# Minibinder design against a Cyclobacteriaceae PepSY domain-containing protein

The target is a PepSY domain-containing protein from Cyclobacteriaceae.

Target sequence: MRFIKTVVFSIFVFPFLPSFGFAQNEVKIEREVGIKEKLVPSEASEWLYDAFEEAKKPNWFQEFSLNGYSYEAKFRLEGKYYSVEFDSLGKIEDVEIEMDFDELDDSVKKNLNQYFSDNYEVHKISKIQIQYTGEEDDLEDFFDENEKEGVTVRYEIEYRGKVSNKVDEIWEGTFGADGTFITKRKIEIRITDNLIF

Starting binder: DEDDDKRLEFKNEMIQAIFRMAKAYYDEAEEKGITGRKEAVELLMKRFREELKPRAREIYEKYKNVPGIKKEDVEKFLDEFEKEIEELN

Predicted structure:
Amino acid sequence: MRFIKTVVFSIFVFPFLPSFGFAQNEVKIEREVGIKEKLVPSEASEWLYDAFEEAKKPNWFQEFSLNGYSYEAKFRLEGKYYSVEFDSLGKIEDVEIEMDFDELDDSVKKNLNQYFSDNYEVHKISKIQIQYTGEEDDLEDFFDENEKEGVTVRYEIEYRGKVSNKVDEIWEGTFGADGTFITKRKIEIRITDNLIF
Amino acid sequence: DEDDDKRLEFKNEMIQAIFRMAKAYYDEAEEKGITGRKEAVELLMKRFREELKPRAREIYEKYKNVPGIKKEDVEKFLDEFEKEIEELN
Repeated sequence: MRFIKTVVFSIFVFPFLPSFGFAQNEVKIEREVGIKEKLVPSEASEWLYDAFEEAKKPNWFQEFSLNGYSYEAKFRLEGKYYSVEFDSLGKIEDVEIEMDFDELDDSVKKNLNQYFSDNYEVHKISKIQIQYTGEEDDLEDFFDENEKEGVTVRYEIEYRGKVSNKVDEIWEGTFGADGTFITKRKIEIRITDNLIF
Repeated sequence: DEDDDKRLEFKNEMIQAIFRMAKAYYDEAEEKGITGRKEAVELLMKRFREELKPRAREIYEKYKNVPGIKKEDVEKFLDEFEKEIEELN
């Protein structure tokens, strides 16, 4: 009951977010639902196993948003947690790998620390992912053959930041391969699993 | 098992139906420049009644022979959704 109320309210207020000081493209409304691999486009699963021969027992998800839907595979490989996203047709969109802050190059750490100190009085990082994007063959070659051509590297960082008298806000920030800030967006109203059936 | 797969498909189709209705509401509100609460509630109710409600019933009919998928659950969901929209007034 209260979950339906939250969903209805979230949908209702979305057109008015700019009136509350939010850019609509800075707010994410989405829902992930577990899905069996056999219901995923074969192009996605074939690409996954071509790029990651040792991937075992991936958990598949279908993600819904106002822009459409996508598919995502999540798995552990060599002690790292991978998230691999595909579009609705099964075409690869990105590969993200969770990292600890201490694993980052010193220059990246320096630039990240500079960004947070310049923009927030207090911050706390909750998740760091190195993100790889590029054309389908270039990304496959990167992971299968360690060929770097055509692959863009970025960092996606989830964090809390506080400025002066404002409430802590949760952000998803995008940073370049050298740790320089590119853009950020607020973490979002999520539609919960308990809403439906 | 196969019944579990079909129940998952049903759930995914219902979620997709909600998002398609939400997008239709958002796009029309933006197109018409709706800024008032009353007009927004009326629009959301219209998109619910014309798009989500009939689509949810089509989805039920598609999956009605799958154990655990019940008409009363779908109708209860739709009634509660409609009630929550009314309470936005």

All structures and binding effects here are computed, not measured, and may be mistaken.

## E9→I + G36→D + I85→L

Binder E9, in helix 1, rests against target L39. G36, in a loop, grazes target F16, and I85, in helix 3, grazes target V8.

Adding these edits should make binding little different, so the starting design remains the parent. I9 keeps the same partner, D36 stays peripheral, and L85 sits more firmly against target V8. These modest changes bring no net benefit.

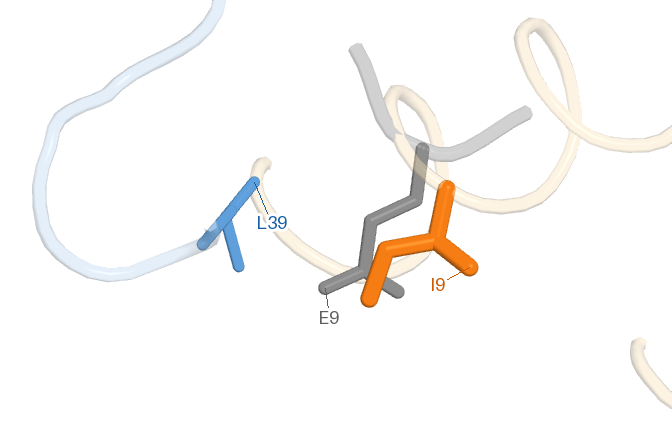
Binder E9→I beside target L39, with the old side chain gray, the new one orange and the target blue. Only one of the repeated predictions is pictured each time, with dashes for its possible hydrogen bonds; only those that persist from model to model count as bonds in the text.

## E2→D + N12→L

Binder E2 has no lasting contact with the target. N12, in helix 1, lies against target V33 and F64 and hydrogen-bonds to target Q62.

This mutant should bind the target far more avidly than the parent, and it becomes the new parent. L12 gives up the hydrogen bond but nestles among target V33, I35, Q62 and F64. D2 still has no partner, so the likely cause is leucine filling a mostly hydrophobic patch that suits an amide poorly.

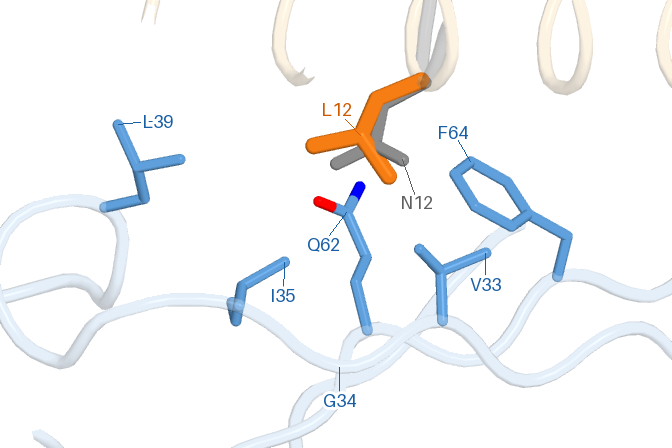
Binder N12→L among target V33, I35, Q62 and F64.

## L44→M + E80→P + E84→D

Binder L44, in helix 2, touches target F12. In helix 3, E80 meets target I4, and E84 lies along target I4, K5 and V8.

Predicted recognition of the target is essentially intact, and the parent stays. The binder settles differently: M44 reaches target F16 and L17, while P80 and D84 lose contact. New hydrogen bonds from binder K23 and D27 to target Q24 may offset the losses.

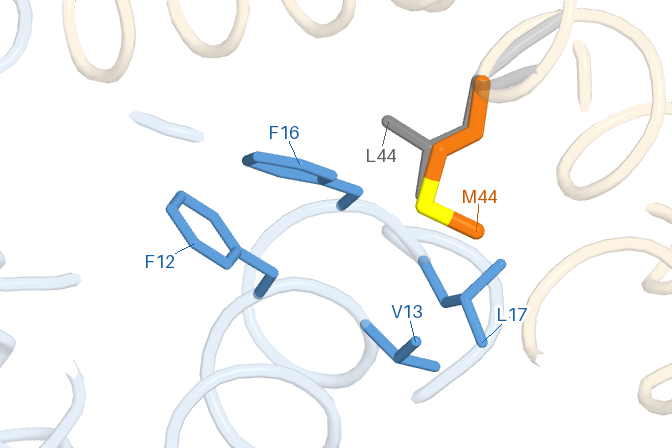
Binder L44→M near target F12, F16 and L17, with the old binder overlaid on the new pose.

## L8→E + I15→M + E84→I

In helix 1, binder L8 touches target I35 and L39, and I15 touches target R31 and F64. E84 lies along target I4, K5 and V8.

The modelled interaction suffers badly, and the edits are dropped. All three positions keep their partners, E8 adds a hydrogen bond to the backbone of target K36, and M15 reaches target L195. The contacts do not explain the loss, though placing a carboxylate against hydrophobic side chains at position 8 may be costly.

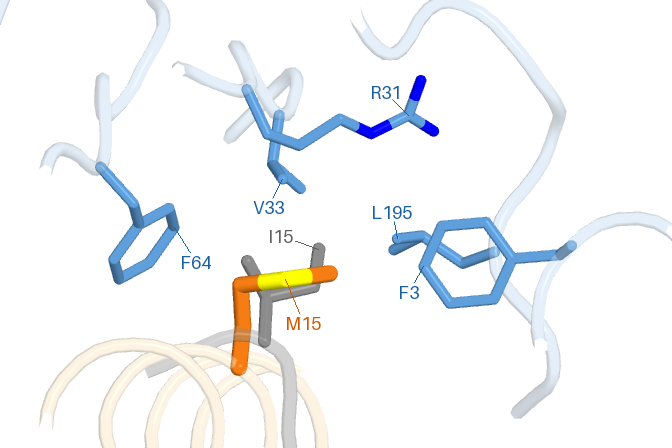
Binder I15→M near target R31, V33, F64 and L195.

## E9→Y + M14→L + Q16→V

All three sites lie in binder helix 1. E9 touches target L39, M14 touches target F197, and Q16 spans target F64 and Y69.

Adding these edits should make binding much weaker, so the parent stays. Y9 still meets target L39, but L14 loses target F197 and V16 keeps only target F64. The binder moves, and its L12 and I15 part from target Q62 and R31, respectively. Valine's short reach and low helix propensity may contribute, although no edit is isolated.

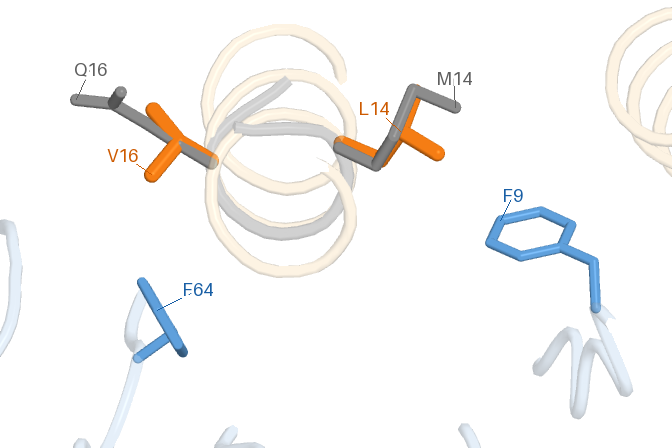
Binder Q16→V and M14→L with target F9 and F64, the old binder overlaid on the new pose.

## L8→M + Y25→F + R37→K

Binder L8 touches target I35 and L39. Y25, in helix 1, lies against target I11, F12 and P15 and hydrogen-bonds to the backbone of target F12. R37, in helix 2, only brushes target F12.

This mutant should bind more avidly than the parent and takes its place. M8 keeps target L39, F25 keeps target I11, and K37 rests against target F12. Binder Y26 also gains a backbone hydrogen bond to target I11. Shedding a hydroxyl and a guanidinium group may suit this greasy target helix, but the credit cannot be divided.

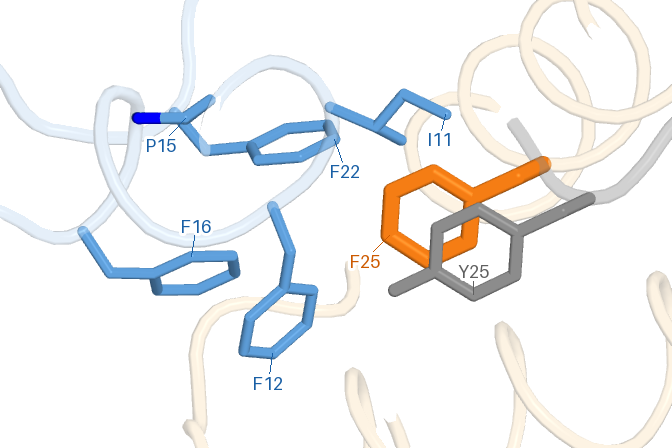
Binder Y25→F near target I11, F12 and P15.

## F19→I + A22→N + K37→Y

Binder F19, in helix 1, is surrounded by target I29, E30, R31, F64, S65 and L66. A22 sits against target I11, and K37 against target F12.

Predicted recognition is far poorer, and the parent stays. The binder can no longer be placed with confidence, so its new contacts are unknown. Losing the extensively engaged aromatic ring is a plausible cause, as is crowding a polar amide against target I11.

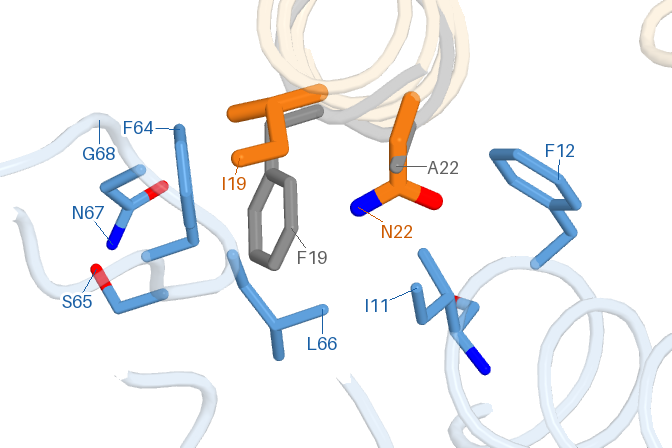
Binder F19→I and A22→N near target I11, F64, S65 and L66.

## L12→A + I34→E + L44→V

Binder L12 sits among target V33, I35, Q62 and F64. I34, in a loop, skims target F22, and L44 touches target F12.

The computed interaction suffers, and the edits are discarded. A12 only grazes target Q62 and F64, E34 has no partner, and V44 retains target F12. Alanine probably leaves the patch around position 12 underfilled.

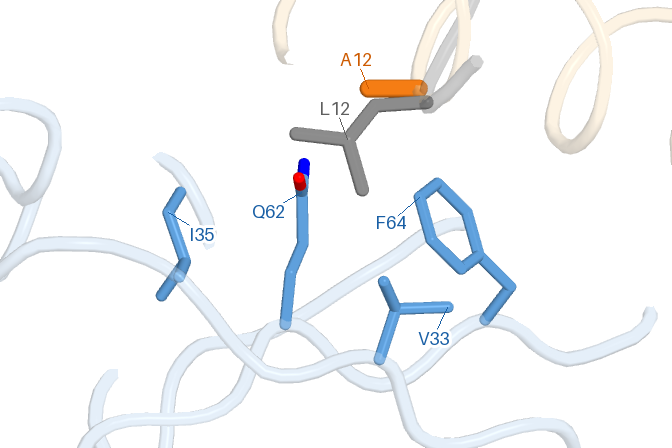
Binder L12→A among target V33, I35, Q62 and F64.

## I18→L + L44→Q + E80→N

Binder I18, in helix 1, lightly touches target V7 and I11. L44 meets target F12, and E80 meets target M1 and I4.

Adding these edits should leave binding about the same, and the parent is kept. The binder repositions, with L18 brushing target V13, Q44 against target L17 and N80 out of contact. Binder D27 gains a hydrogen bond to target Q24. As before, the original contacts of positions 44 and 80 appear replaceable.

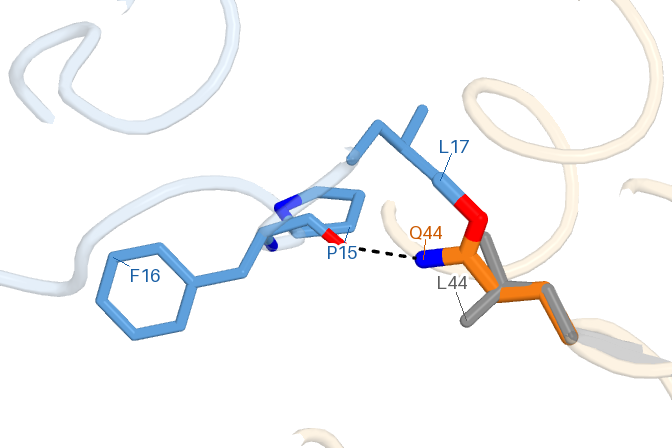
Binder L44→Q near target P15, F16 and L17, with the old binder overlaid on the new pose.

## L12→V + D27→Q + L88→N

Binder L12 contacts target V33, I35, Q62 and F64. D27, in helix 1, grazes target Q24, and L88, in helix 3, covers target V8 and F12.

This mutant should bind far less avidly than the parent and is set aside. V12 only skims leucine's partners, Q27 has none, and N88 loses target V8. Together with the alanine variant, this suggests that position 12 needs length as well as hydrophobicity. The polar residue at 88 may add to the loss.

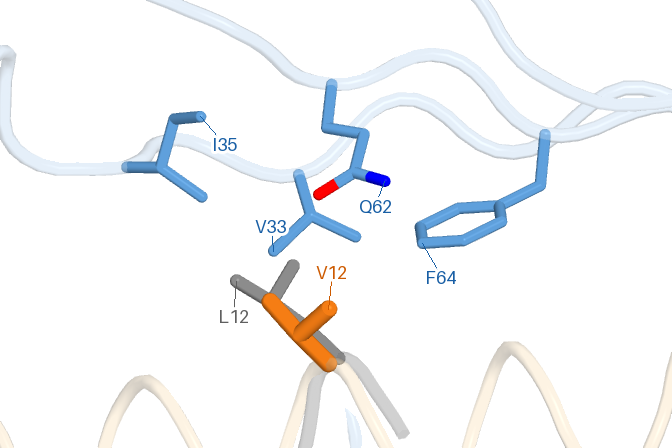
Binder L12→V among target V33, I35, Q62 and F64.

## K23→H + E84→R

Binder K23, in helix 1, leans on target L66, and E84 lies along target I4, K5 and V8.

Predicted recognition is poorer, so the parent stays. H23 keeps target L66 and hydrogen-bonds to its backbone, but R84 ends up at target F12 as the binder changes position. Binder I15, F19 and A22 each lose a partner. Arginine may be unwelcome near target K5. Lost contact at 84 is unlikely to be the whole reason, since the aspartate variant tolerates it.

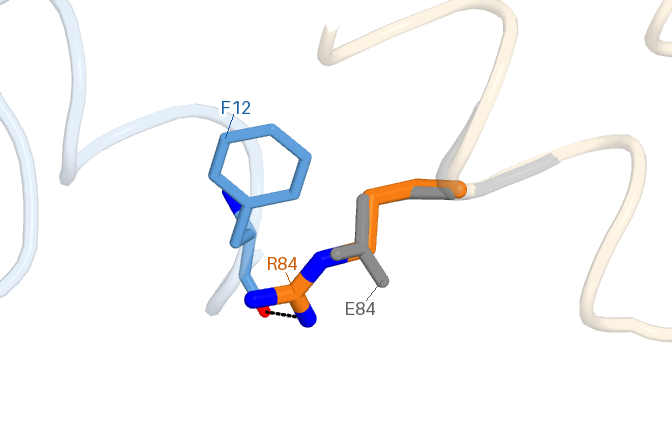
Binder E84→R near target F12, with the old binder overlaid on the new pose.

## K23→E + K37→R + I85→V

Binder K23 touches target L66, K37 touches target F12, and I85 touches target V8.

The modelled interaction suffers, and the edits are not kept. E23 retains target L66, R37 trades target F12 for glancing contact with target F16 and L17, and V85 only grazes target V8. Looser packing along the target's N-terminal helix may be responsible, though the charge reversal at 23 could also matter.

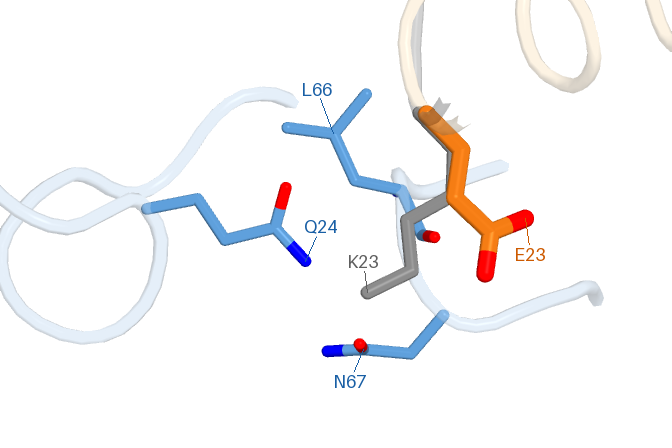
Binder K23→E near target Q24, L66 and N67.

## M14→Q + V41→T + D73→S

Binder M14 rests on target F197, which D73, in helix 3, also brushes. V41, in helix 2, touches target F12.

Adding these edits should make little difference to binding, and the parent stays. Q14 and S73 both lie against target F197, and T41 keeps target F12. Glutamine and threonine resemble the residues they replace in shape, which may matter more here than polarity.

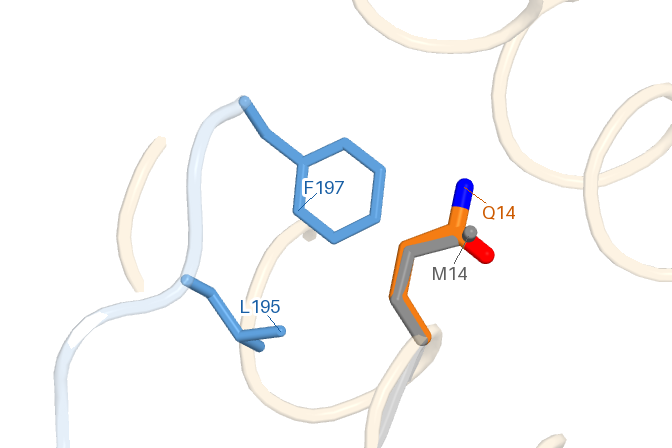
Binder M14→Q beside target L195 and F197.

## E9→I + F77→K + K83→E

Binder E9 grazes target L39. In helix 3, F77 bridges target I4 and F197, while K83 has no lasting partner.

This mutant should bind about as well as the parent, which is retained. I9 settles against target L39, and E83 remains free. In a shifted arrangement, K77 keeps target I4 and hydrogen-bonds to the backbone of target R2. Binder M21 and F81 gain target F12, perhaps making up for contacts lost at target F197, L195 and I11.

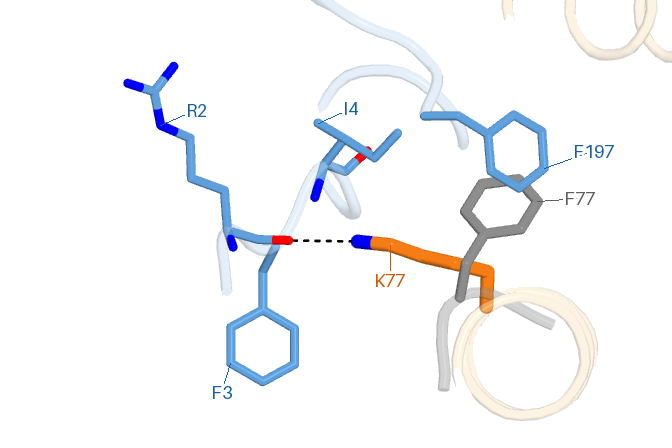
Binder F77→K near target R2, I4 and F197.

## Q16→L + Y26→A + E30→K

Binder Q16 spans target F64 and Y69. Y26 contacts target I11, P15, Q24, I29 and L66 and hydrogen-bonds to the backbone of target I11. E30 skims target F22 and Q24.

Predicted recognition is better, and this variant becomes the parent. L16 keeps both aromatic partners, A26 touches only target P15, and K30 has no partner. Leucine plausibly suits the aromatic rings better than glutamine while offering the reach that valine lacks. The tyrosine's contacts appear dispensable in this combination, though its removal is not tested alone.

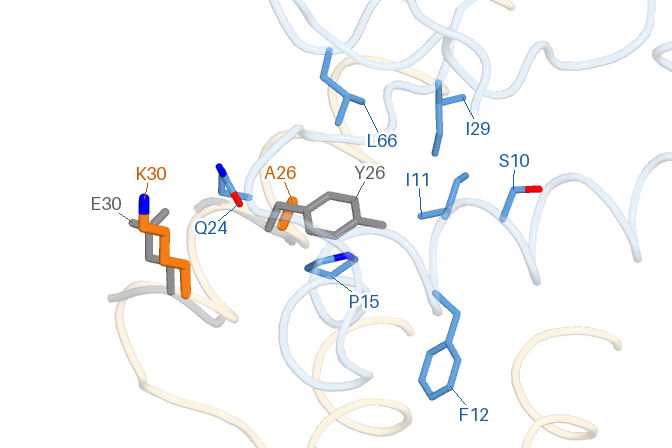
Binder Y26→A and E30→K near target I11, P15, Q24, I29 and L66.

## What this target wants from a binder

The best design carries E2→D + L8→M + N12→L + Q16→L + Y25→F + Y26→A + E30→K + R37→K. It is predicted to bind far better than the start, with a confidently modelled interface.

Final binder: DDDDDKRMEFKLEMILAIFRMAKAFADEAKEKGITGKKEAVELLMKRFREELKPRAREIYEKYKNVPGIKKEDVEKFLDEFEKEIEELN

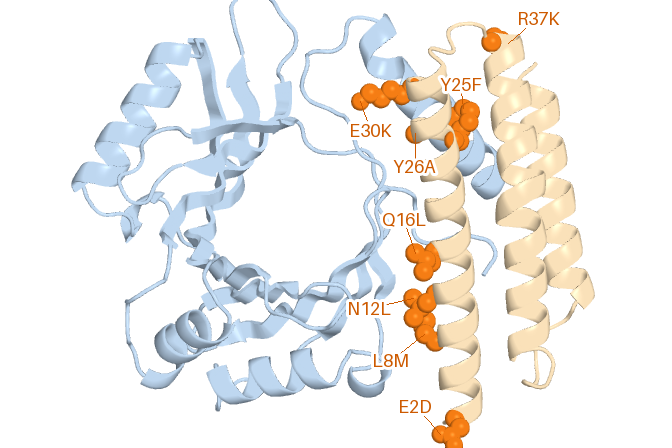
The final complex, with the target pale blue, the binder pale orange and side chains that differ from the start as orange spheres.

The predictions favor a hydrophobic face on binder helix 1, centered on target F64. Leucine at 12 has the best support, filling the patch formed by target V33, I35, Q62 and F64. Around it they favor leucine at 16 against target F64 and Y69, isoleucine at 15, phenylalanine at 19, and methionine at 8 against target I35 and L39. Binder K23 adds contact with target L66, and D5 forms salt bridges with target K36 and K38.

A second, largely nonpolar surface holds the target's N-terminal helix. Here the predictions favor a small residue at binder position 22, phenylalanine at 25 and lysine at 37, with F81, E84 and L88 lining target V8. Positions 9, 14, 41, 44, 77 and 80 accept some substitutions without net change.

The predictions argue against short or polar side chains at binder position 12. They also disfavor variants with glutamate at 8, valine at 16, isoleucine at 19, asparagine at 22 or 88, histidine or glutamate at 23, and isoleucine or arginine at 84, although each comes bundled with other edits. Overall, well-fitted hydrophobic side chains appear to count for more than added hydrogen bonds.